Substitutions in a nanobody against a DUF5615 family PIN-like protein

The nanobody covers a surface of the DUF5615 family PIN-like protein made mostly of loops, with some helix, where charged side chains surround a few hydrophobic ones. All structures and outcomes here are computed, with no affinity measurements behind them.

Target: MRLFIDEHYPLEIARELRERDHDVASAIERDDLASSDDSFIFDRLQAERRAIMTNNHRDWRPLCADAIQAGEDHYGLILTADRTLARTRSNIRRFVELLDALFAANPAEDALVNHERWLP

Starting nanobody: DVQLQASGGGSVQAGGSLRLSCVASQNISTFFELGWYRQVPGSQRERVALIADDDTFYAGSVEGRFTISRDNAKNSIYLQMNNLKPEDSAVYYCRAIDSGDYWGQGTQVTVSS

Predicted complex (target, then binder):
Amino acid sequence: MRLFIDEHYPLEIARELRERDHDVASAIERDDLASSDDSFIFDRLQAERRAIMTNNHRDWRPLCADAIQAGEDHYGLILTADRTLARTRSNIRRFVELLDALFAANPAEDALVNHERWLP
Amino acid sequence: DVQLQASGGGSVQAGGSLRLSCVASQNISTFFELGWYRQVPGSQRERVALIADDDTFYAGSVEGRFTISRDNAKNSIYLQMNNLKPEDSAVYYCRAIDSGDYWGQGTQVTVSS
């Protein structure tokens, strides 16, 4: 599994996961994506075979659905909601532990292909 | 509700300097990211500079010329812009991000040849 985390999560989540040898990119660190719309970002992440973690299912579900309708794949949509897993600095460790376990259960690049799942 | 007030824009000749300021209505130490963006009419907003977890990130076109900084005691974010070029002319917006997303109203920078 390869992961992309949107800019509405603390950067430290991606850094700690990389220290555990996971392939994680953060929107914060991606200057090449920083000024782009969601469609462009989605196409780039699809080419990189990355699952996408976001709380914004309203914007990302349609892009995933469009890819499937066009006979293409997406590499997973991982959703969070603040009510169950708040995006706060105090929750960084909890995010890292949940995602570390997800990486361990899904080692293949295509493990989450065309799947949507929620954290926790 | 978070409000951001950007200021310090103006007109300057190429090679000159400006310092932009952005004052937040609340404590800025709690945000994940603090940044400056710019927009030329008809284009998307472009990320110029960002602070996250005490690290800074710059667009390649401004690296070495612009410096982002913050003063937590003043709830303020700054952009020092040196060696300004005509292509730096834009409206500059400050942005603060936590689980929410907050934008300043912008300040115009105009660089003449």

Numbering runs sequentially along each chain, without an antibody scheme. At the start, binder F32 in CDR1 rests on target H8, Y9 and P10, while L50 and F57 in CDR2 meet target I28. Binder D53, D55 and R95 form salt bridges with target R89, R15 and E7, respectively. Each variant is built on and compared with the working design, the best so far.

1. Following L to T at position 50 and F to L at position 57, both in CDR2, the binder is predicted to bind much less tightly. Previously both residues touched target I28, and F57 also reached target L11 and E29. The variant has no reliable pose, so lost hydrophobic cover is only a possible explanation.

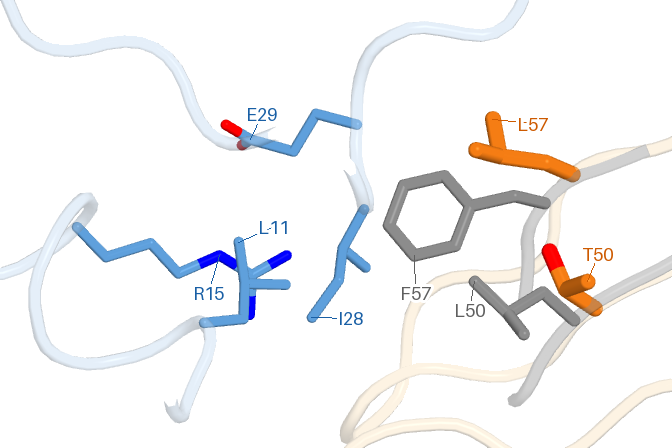
Binder L50T and F57L near target L11, R15, I28 and E29, with old side chains gray, new ones orange and target residues blue. The close-ups each come from a single predicted structure, whose polar contacts are dashed; the text goes by what most predictions agree on, which may be fewer bonds.

2. The predicted outcome of L to S at position 50 and A to V at position 52 is a large loss of engagement. Binder L50 lay against target I28, and A52 only grazed target L11 and I28. Serine removes bulk and valine adds a branch, but without a dependable pose their effects cannot be traced.

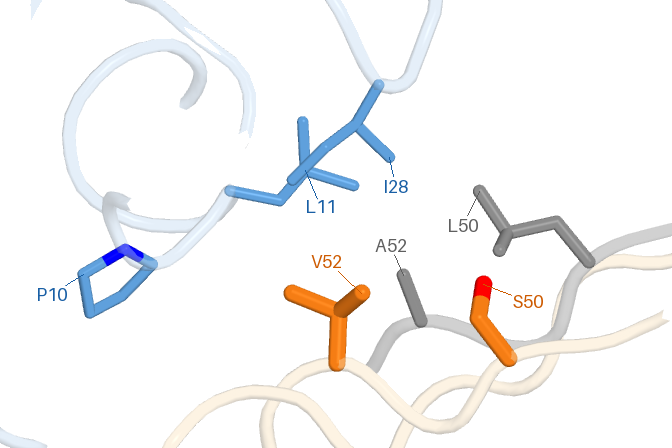
Binder L50S and A52V near target P10, L11 and I28.

3. All told, the variant with L to S at position 50 and G to N at position 100, in CDR3, is predicted to bind about as well as the working design. Binder S50 makes no lasting contact, F57 loses target L11 and I28, and position 100 still only brushes target H8. A new hydrogen bond from binder Q44 to the target S35 backbone may compensate. Serine at 50 is thus tolerable in some settings, but the starting design stays.

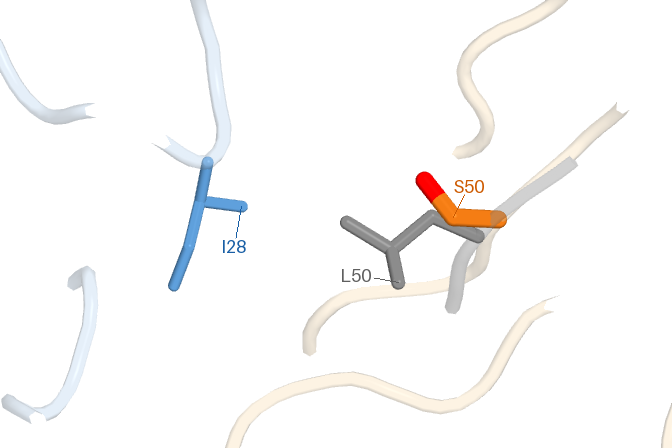
Binder L50S beside target I28.

4. In the variant with E to K at position 33 (CDR1) and D to K at position 98 (CDR3), predicted recognition is far poorer. Binder E33 lay against target E7 and I28, and the backbone of D98 bonded to target H8. Lysine might seem to suit an acidic neighbor, yet this double charge reversal yields no credible pose.

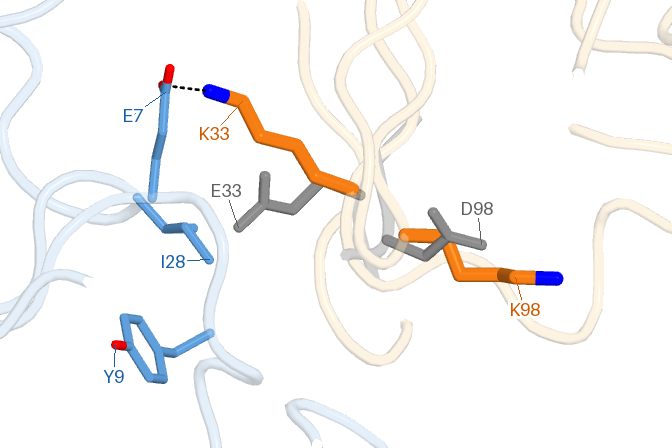
Binder E33K and D98K near target E7, Y9 and I28.

5. Following D to E at position 53 and Y to N at position 58, both in CDR2, the binder is expected to bind more tightly. The longer E53 keeps the salt bridge to target R89 and no longer sits close to target E12, which may ease repulsion. Position 58 barely reaches target D31 either way, and other contacts come and go. Neither substitution can be credited alone, and both enter the working design.

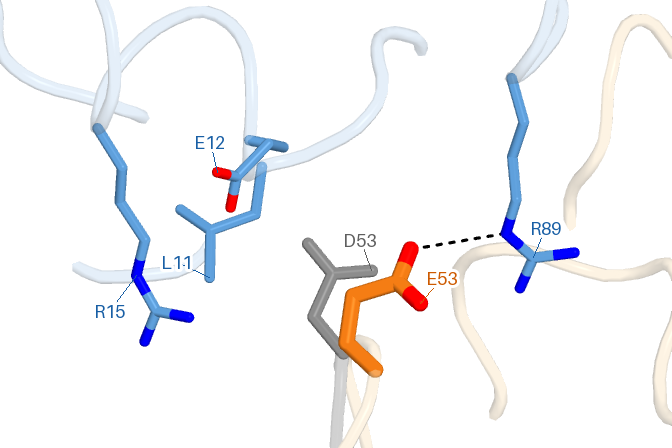
Binder D53E among target L11, E12, R15 and R89.

6. The predicted outcome of F to P at position 32 and D to G at position 101, in CDR3, is a large loss. Binder F32 covered target H8, Y9 and P10, while D101 hydrogen-bonded to H8. No trustworthy pose emerges, perhaps because two partners of that histidine disappear together.

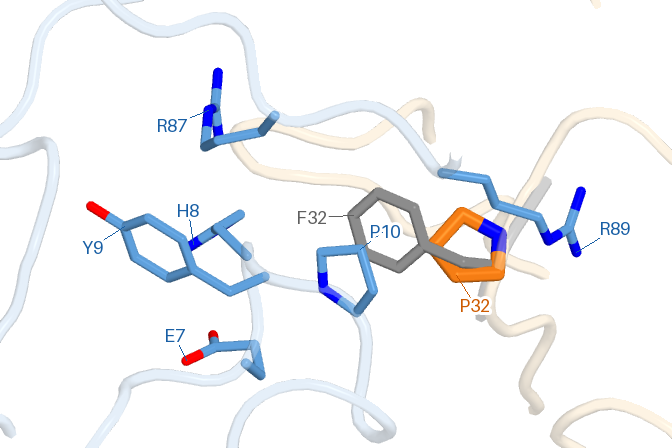
Binder F32P, with the variant laid onto the earlier pose, near target H8, Y9, P10 and R87.

7. All told, the variant with F to L at position 57 and N to S at position 58 is predicted to bind far more weakly. Its pose is unresolved. Binder N58 hardly touched the target, whereas F57 spanned target L11, I28 and E29. Both variants carrying L57 fare badly, which suggests, without isolating the cause, that leucine cannot replace the ring.

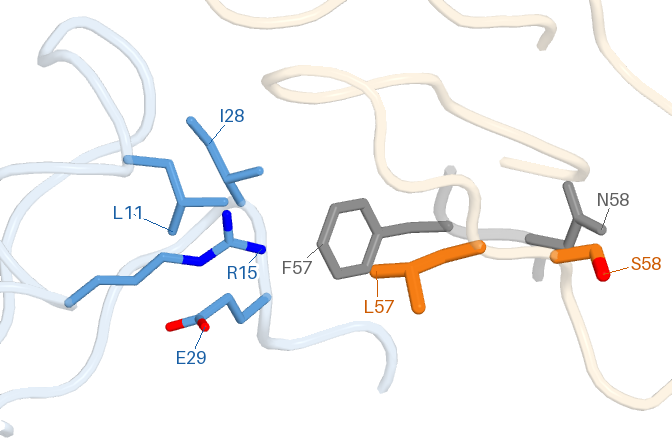
Binder F57L and N58S near target L11, R15, I28 and E29.

8. In the variant with S to G at position 29 (CDR1) and D to E at position 55 (CDR2), modelled recognition is much poorer. The backbone bond to target R89 and the salt bridge to target R15 both survive. However, binder L50 loses target I28 and A52 loses target L11, so a longer acid or a more flexible loop may disturb the hydrophobic fit.

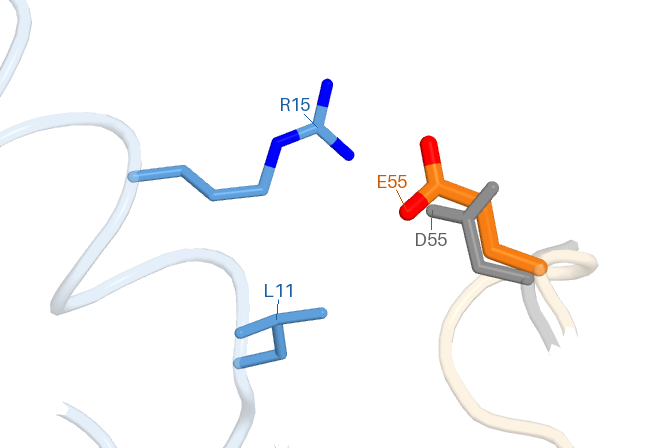
Binder D55E beside target L11 and R15.

9. Following I to Y at position 97, in CDR3, the binder is predicted to bind less tightly. Tyrosine still contacts target H8 and adds a hydrogen bond to target R87. Meanwhile, binder R95 loses its salt bridge to target E7, and D101 its hydrogen bond to H8. The large ring seems to cost its neighbors more than it contributes.

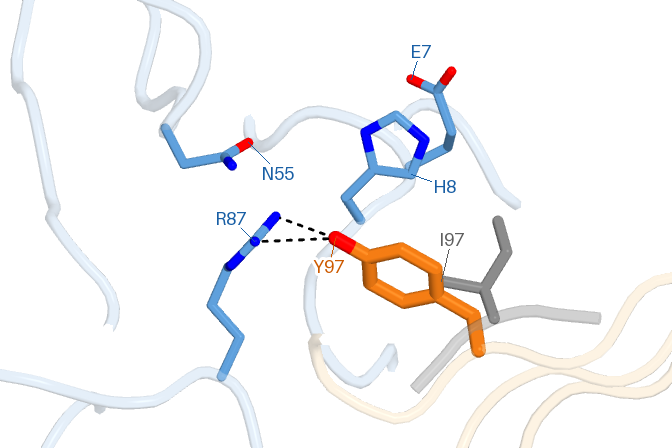
Binder I97Y among target E7, H8, N55 and R87.

10. The predicted outcome of S to V at position 29 and D to N at position 55 is essentially no change, and neither is kept. Valine retains the bond to target R89, which needs only backbone. Binder N55 replaces the salt bridge to target R15 with a hydrogen bond, suggesting that a neutral group of aspartate's size can serve.

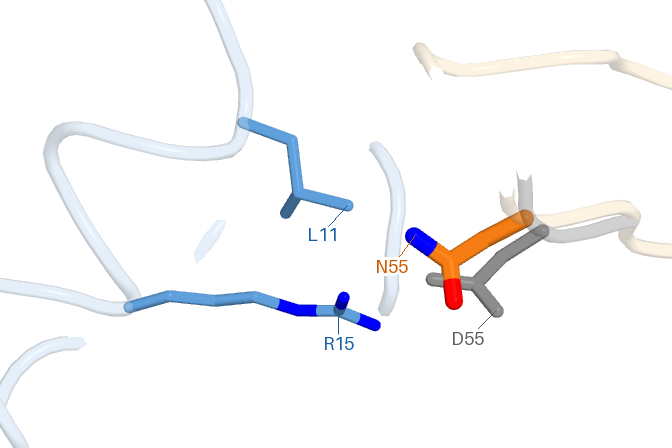
Binder D55N beside target L11 and R15.

11. All told, the variant with D to S at position 55 and N to I at position 58 is predicted to bind much more weakly. Binder D55 paired with target R15, while N58 only skimmed target D31. Serine may be too short to reach the arginine, but the pose is too uncertain to tell, and isoleucine may also contribute.

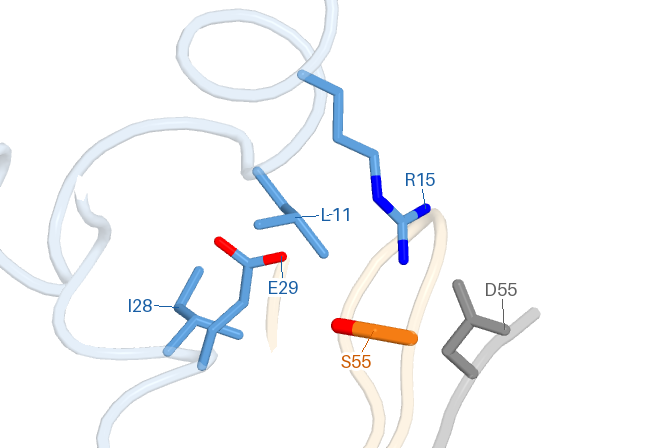
Binder D55S, with the variant laid onto the earlier pose, near target L11, R15, I28 and E29.

12. In the variant with E to N at position 33, predicted recognition is better. Asparagine stays against target I28 and adds a hydrogen bond to the backbone of target E7, while binder R47 gains packing on I28. An amide can donate a hydrogen bond where a carboxylate cannot, and removing negative charge near E7 probably helps too. N33 joins the working design.

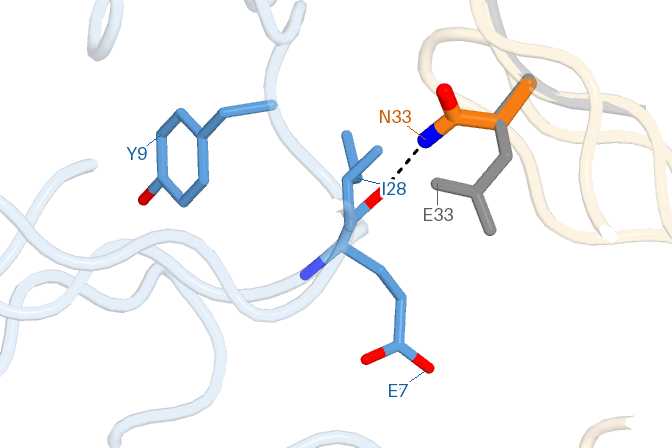
Binder E33N near target E7, Y9 and I28.

13. Following F to E at position 32, the binder is expected to bind far less tightly. The ring lay across target H8, Y9, P10 and R87, of which glutamate keeps only P10. It gains a salt bridge to target R89, but binder S29 and T30 lose their backbone bonds to that arginine. One charge pair appears a poor exchange for broad aromatic packing.

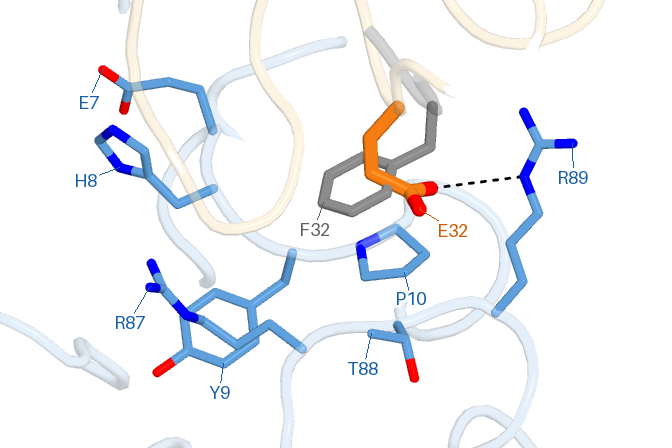
Binder F32E among target H8, Y9, P10, R87 and R89.

14. The predicted outcome of F to I at position 31 (CDR1) and F to N at position 57 is a large loss. Binder I31 scarcely meets target R89, to which the F31 backbone was bonded. Binder N57 hydrogen-bonds to target E29 but abandons L11 and I28. The pose shifts, and binder R47 loses its bonds to the target A27 and I28 backbone. Either substitution could be responsible.

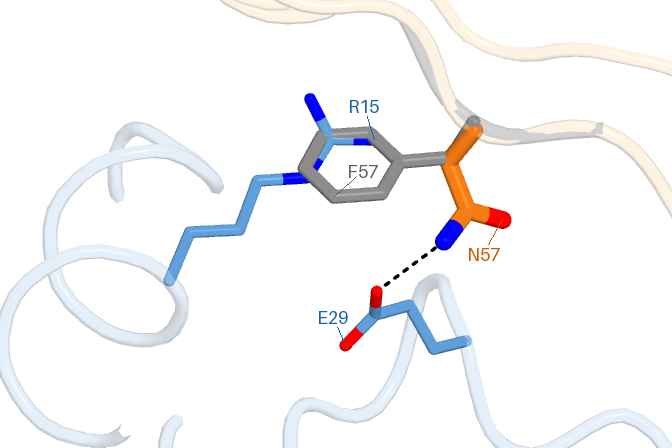
Binder F57N near target R15 and E29, with the old binder laid onto the new pose.

15. All told, the variant with I to L at position 97 is predicted to bind more weakly. Isoleucine packed against target H8, which leucine only grazes, and binder F32, R95 and D101 lose contacts with that histidine too. Together with the tyrosine result, this suggests that isoleucine's shape helps seat the neighboring residues.

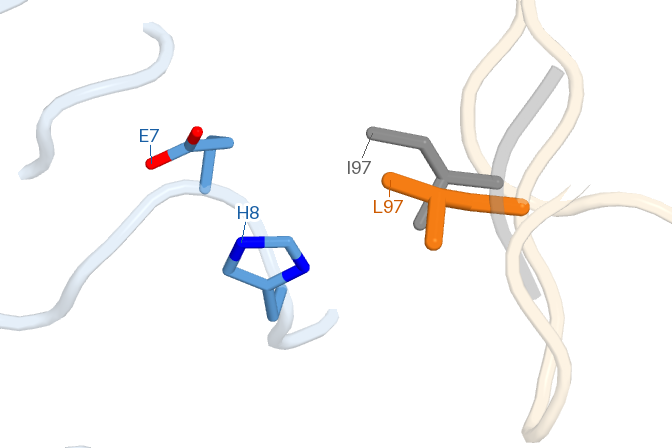
Binder I97L beside target E7 and H8.

16. In the variant with E to D at position 53, predicted recognition is about the same. The shorter acid loses its salt bridge and packing with target R89, and the backbone bonds from binder S29 and T30 also go. The contacts do not explain this tolerance, which cautions against crediting E53 alone for the gain in variant 5. The working design keeps E53.

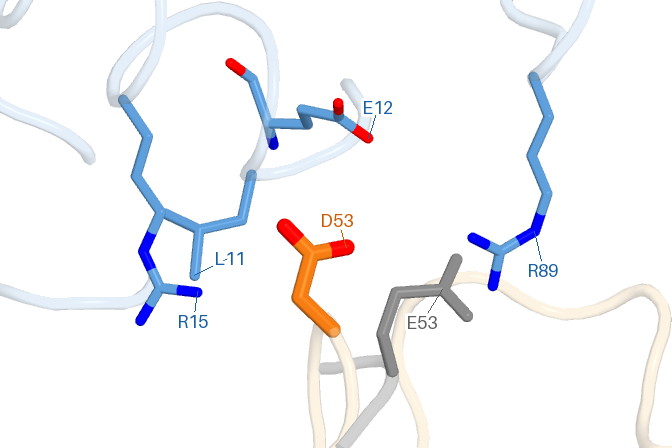
Binder E53D among target L11, E12, R15 and R89.

17. Following L to F at position 50 and A to S at position 52, the binder is predicted to bind more tightly. Binder F50 keeps the contact with target I28, and S52 now touches I28 as well as target L11. Binder N33 leaves I28 and gains a bond to the target Y9 backbone. The slightly larger pair may fill this space better, and both are carried forward.

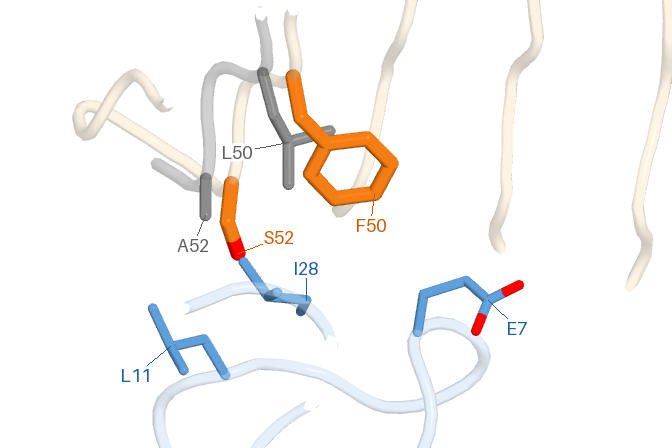
Binder L50F and A52S near target E7, L11 and I28.

18. The predicted outcome of F to R at position 57 is a large loss. Arginine forms a salt bridge with target E29 but gives up the packing on target L11 and I28. The pose moves, and binder N33 loses both bonds to the target backbone. This single substitution supports the inference that hydrophobic cover matters more here than charge pairing.

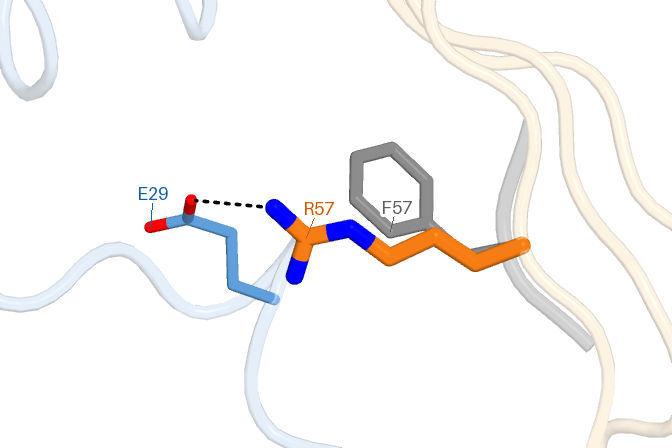
Binder F57R beside target E29, with the old binder laid onto the new pose.

The best design is variant 17, which carries N33, F50, S52, E53 and N58. It is predicted to bind far better than the starting nanobody, with a confidently modelled interface.

Final nanobody: DVQLQASGGGSVQAGGSLRLSCVASQNISTFFNLGWYRQVPGSQRERVAFISEDDTFNAGSVEGRFTISRDNAKNSIYLQMNNLKPEDSAVYYCRAIDSGDYWGQGTQVTVSS

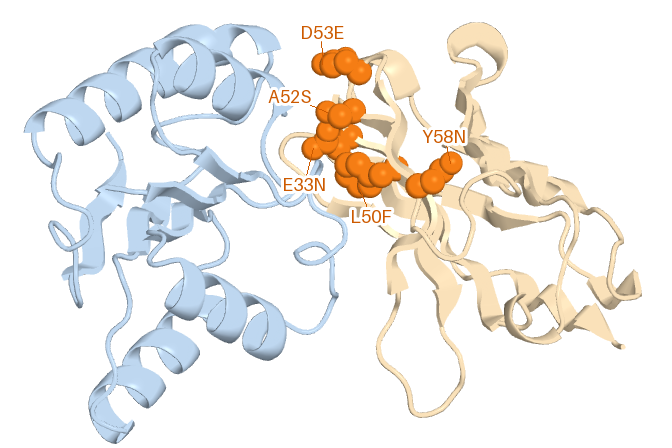
The final complex, with the target pale blue, the binder pale orange and side chains that differ from the start as orange spheres.

For this target, the predictions favor two aromatic anchors on the binder: F32 over target H8, Y9 and P10, and F57 over target L11 and I28. Beside the latter, they favor binder F50 paired with a small S52. Near target E7 and H8, they favor a neutral amide at binder position 33 and isoleucine at 97, with binder R95 and D101 keeping their polar contacts. Binder position 55 suits aspartate or asparagine facing target R15, while either acid serves at 53 near target R89.

The predictions argue against trading an aromatic anchor for a salt bridge, reshaping binder I97, or placing lysines at binder positions 33 and 98 together. A new contact should be weighed against those its neighbors lose.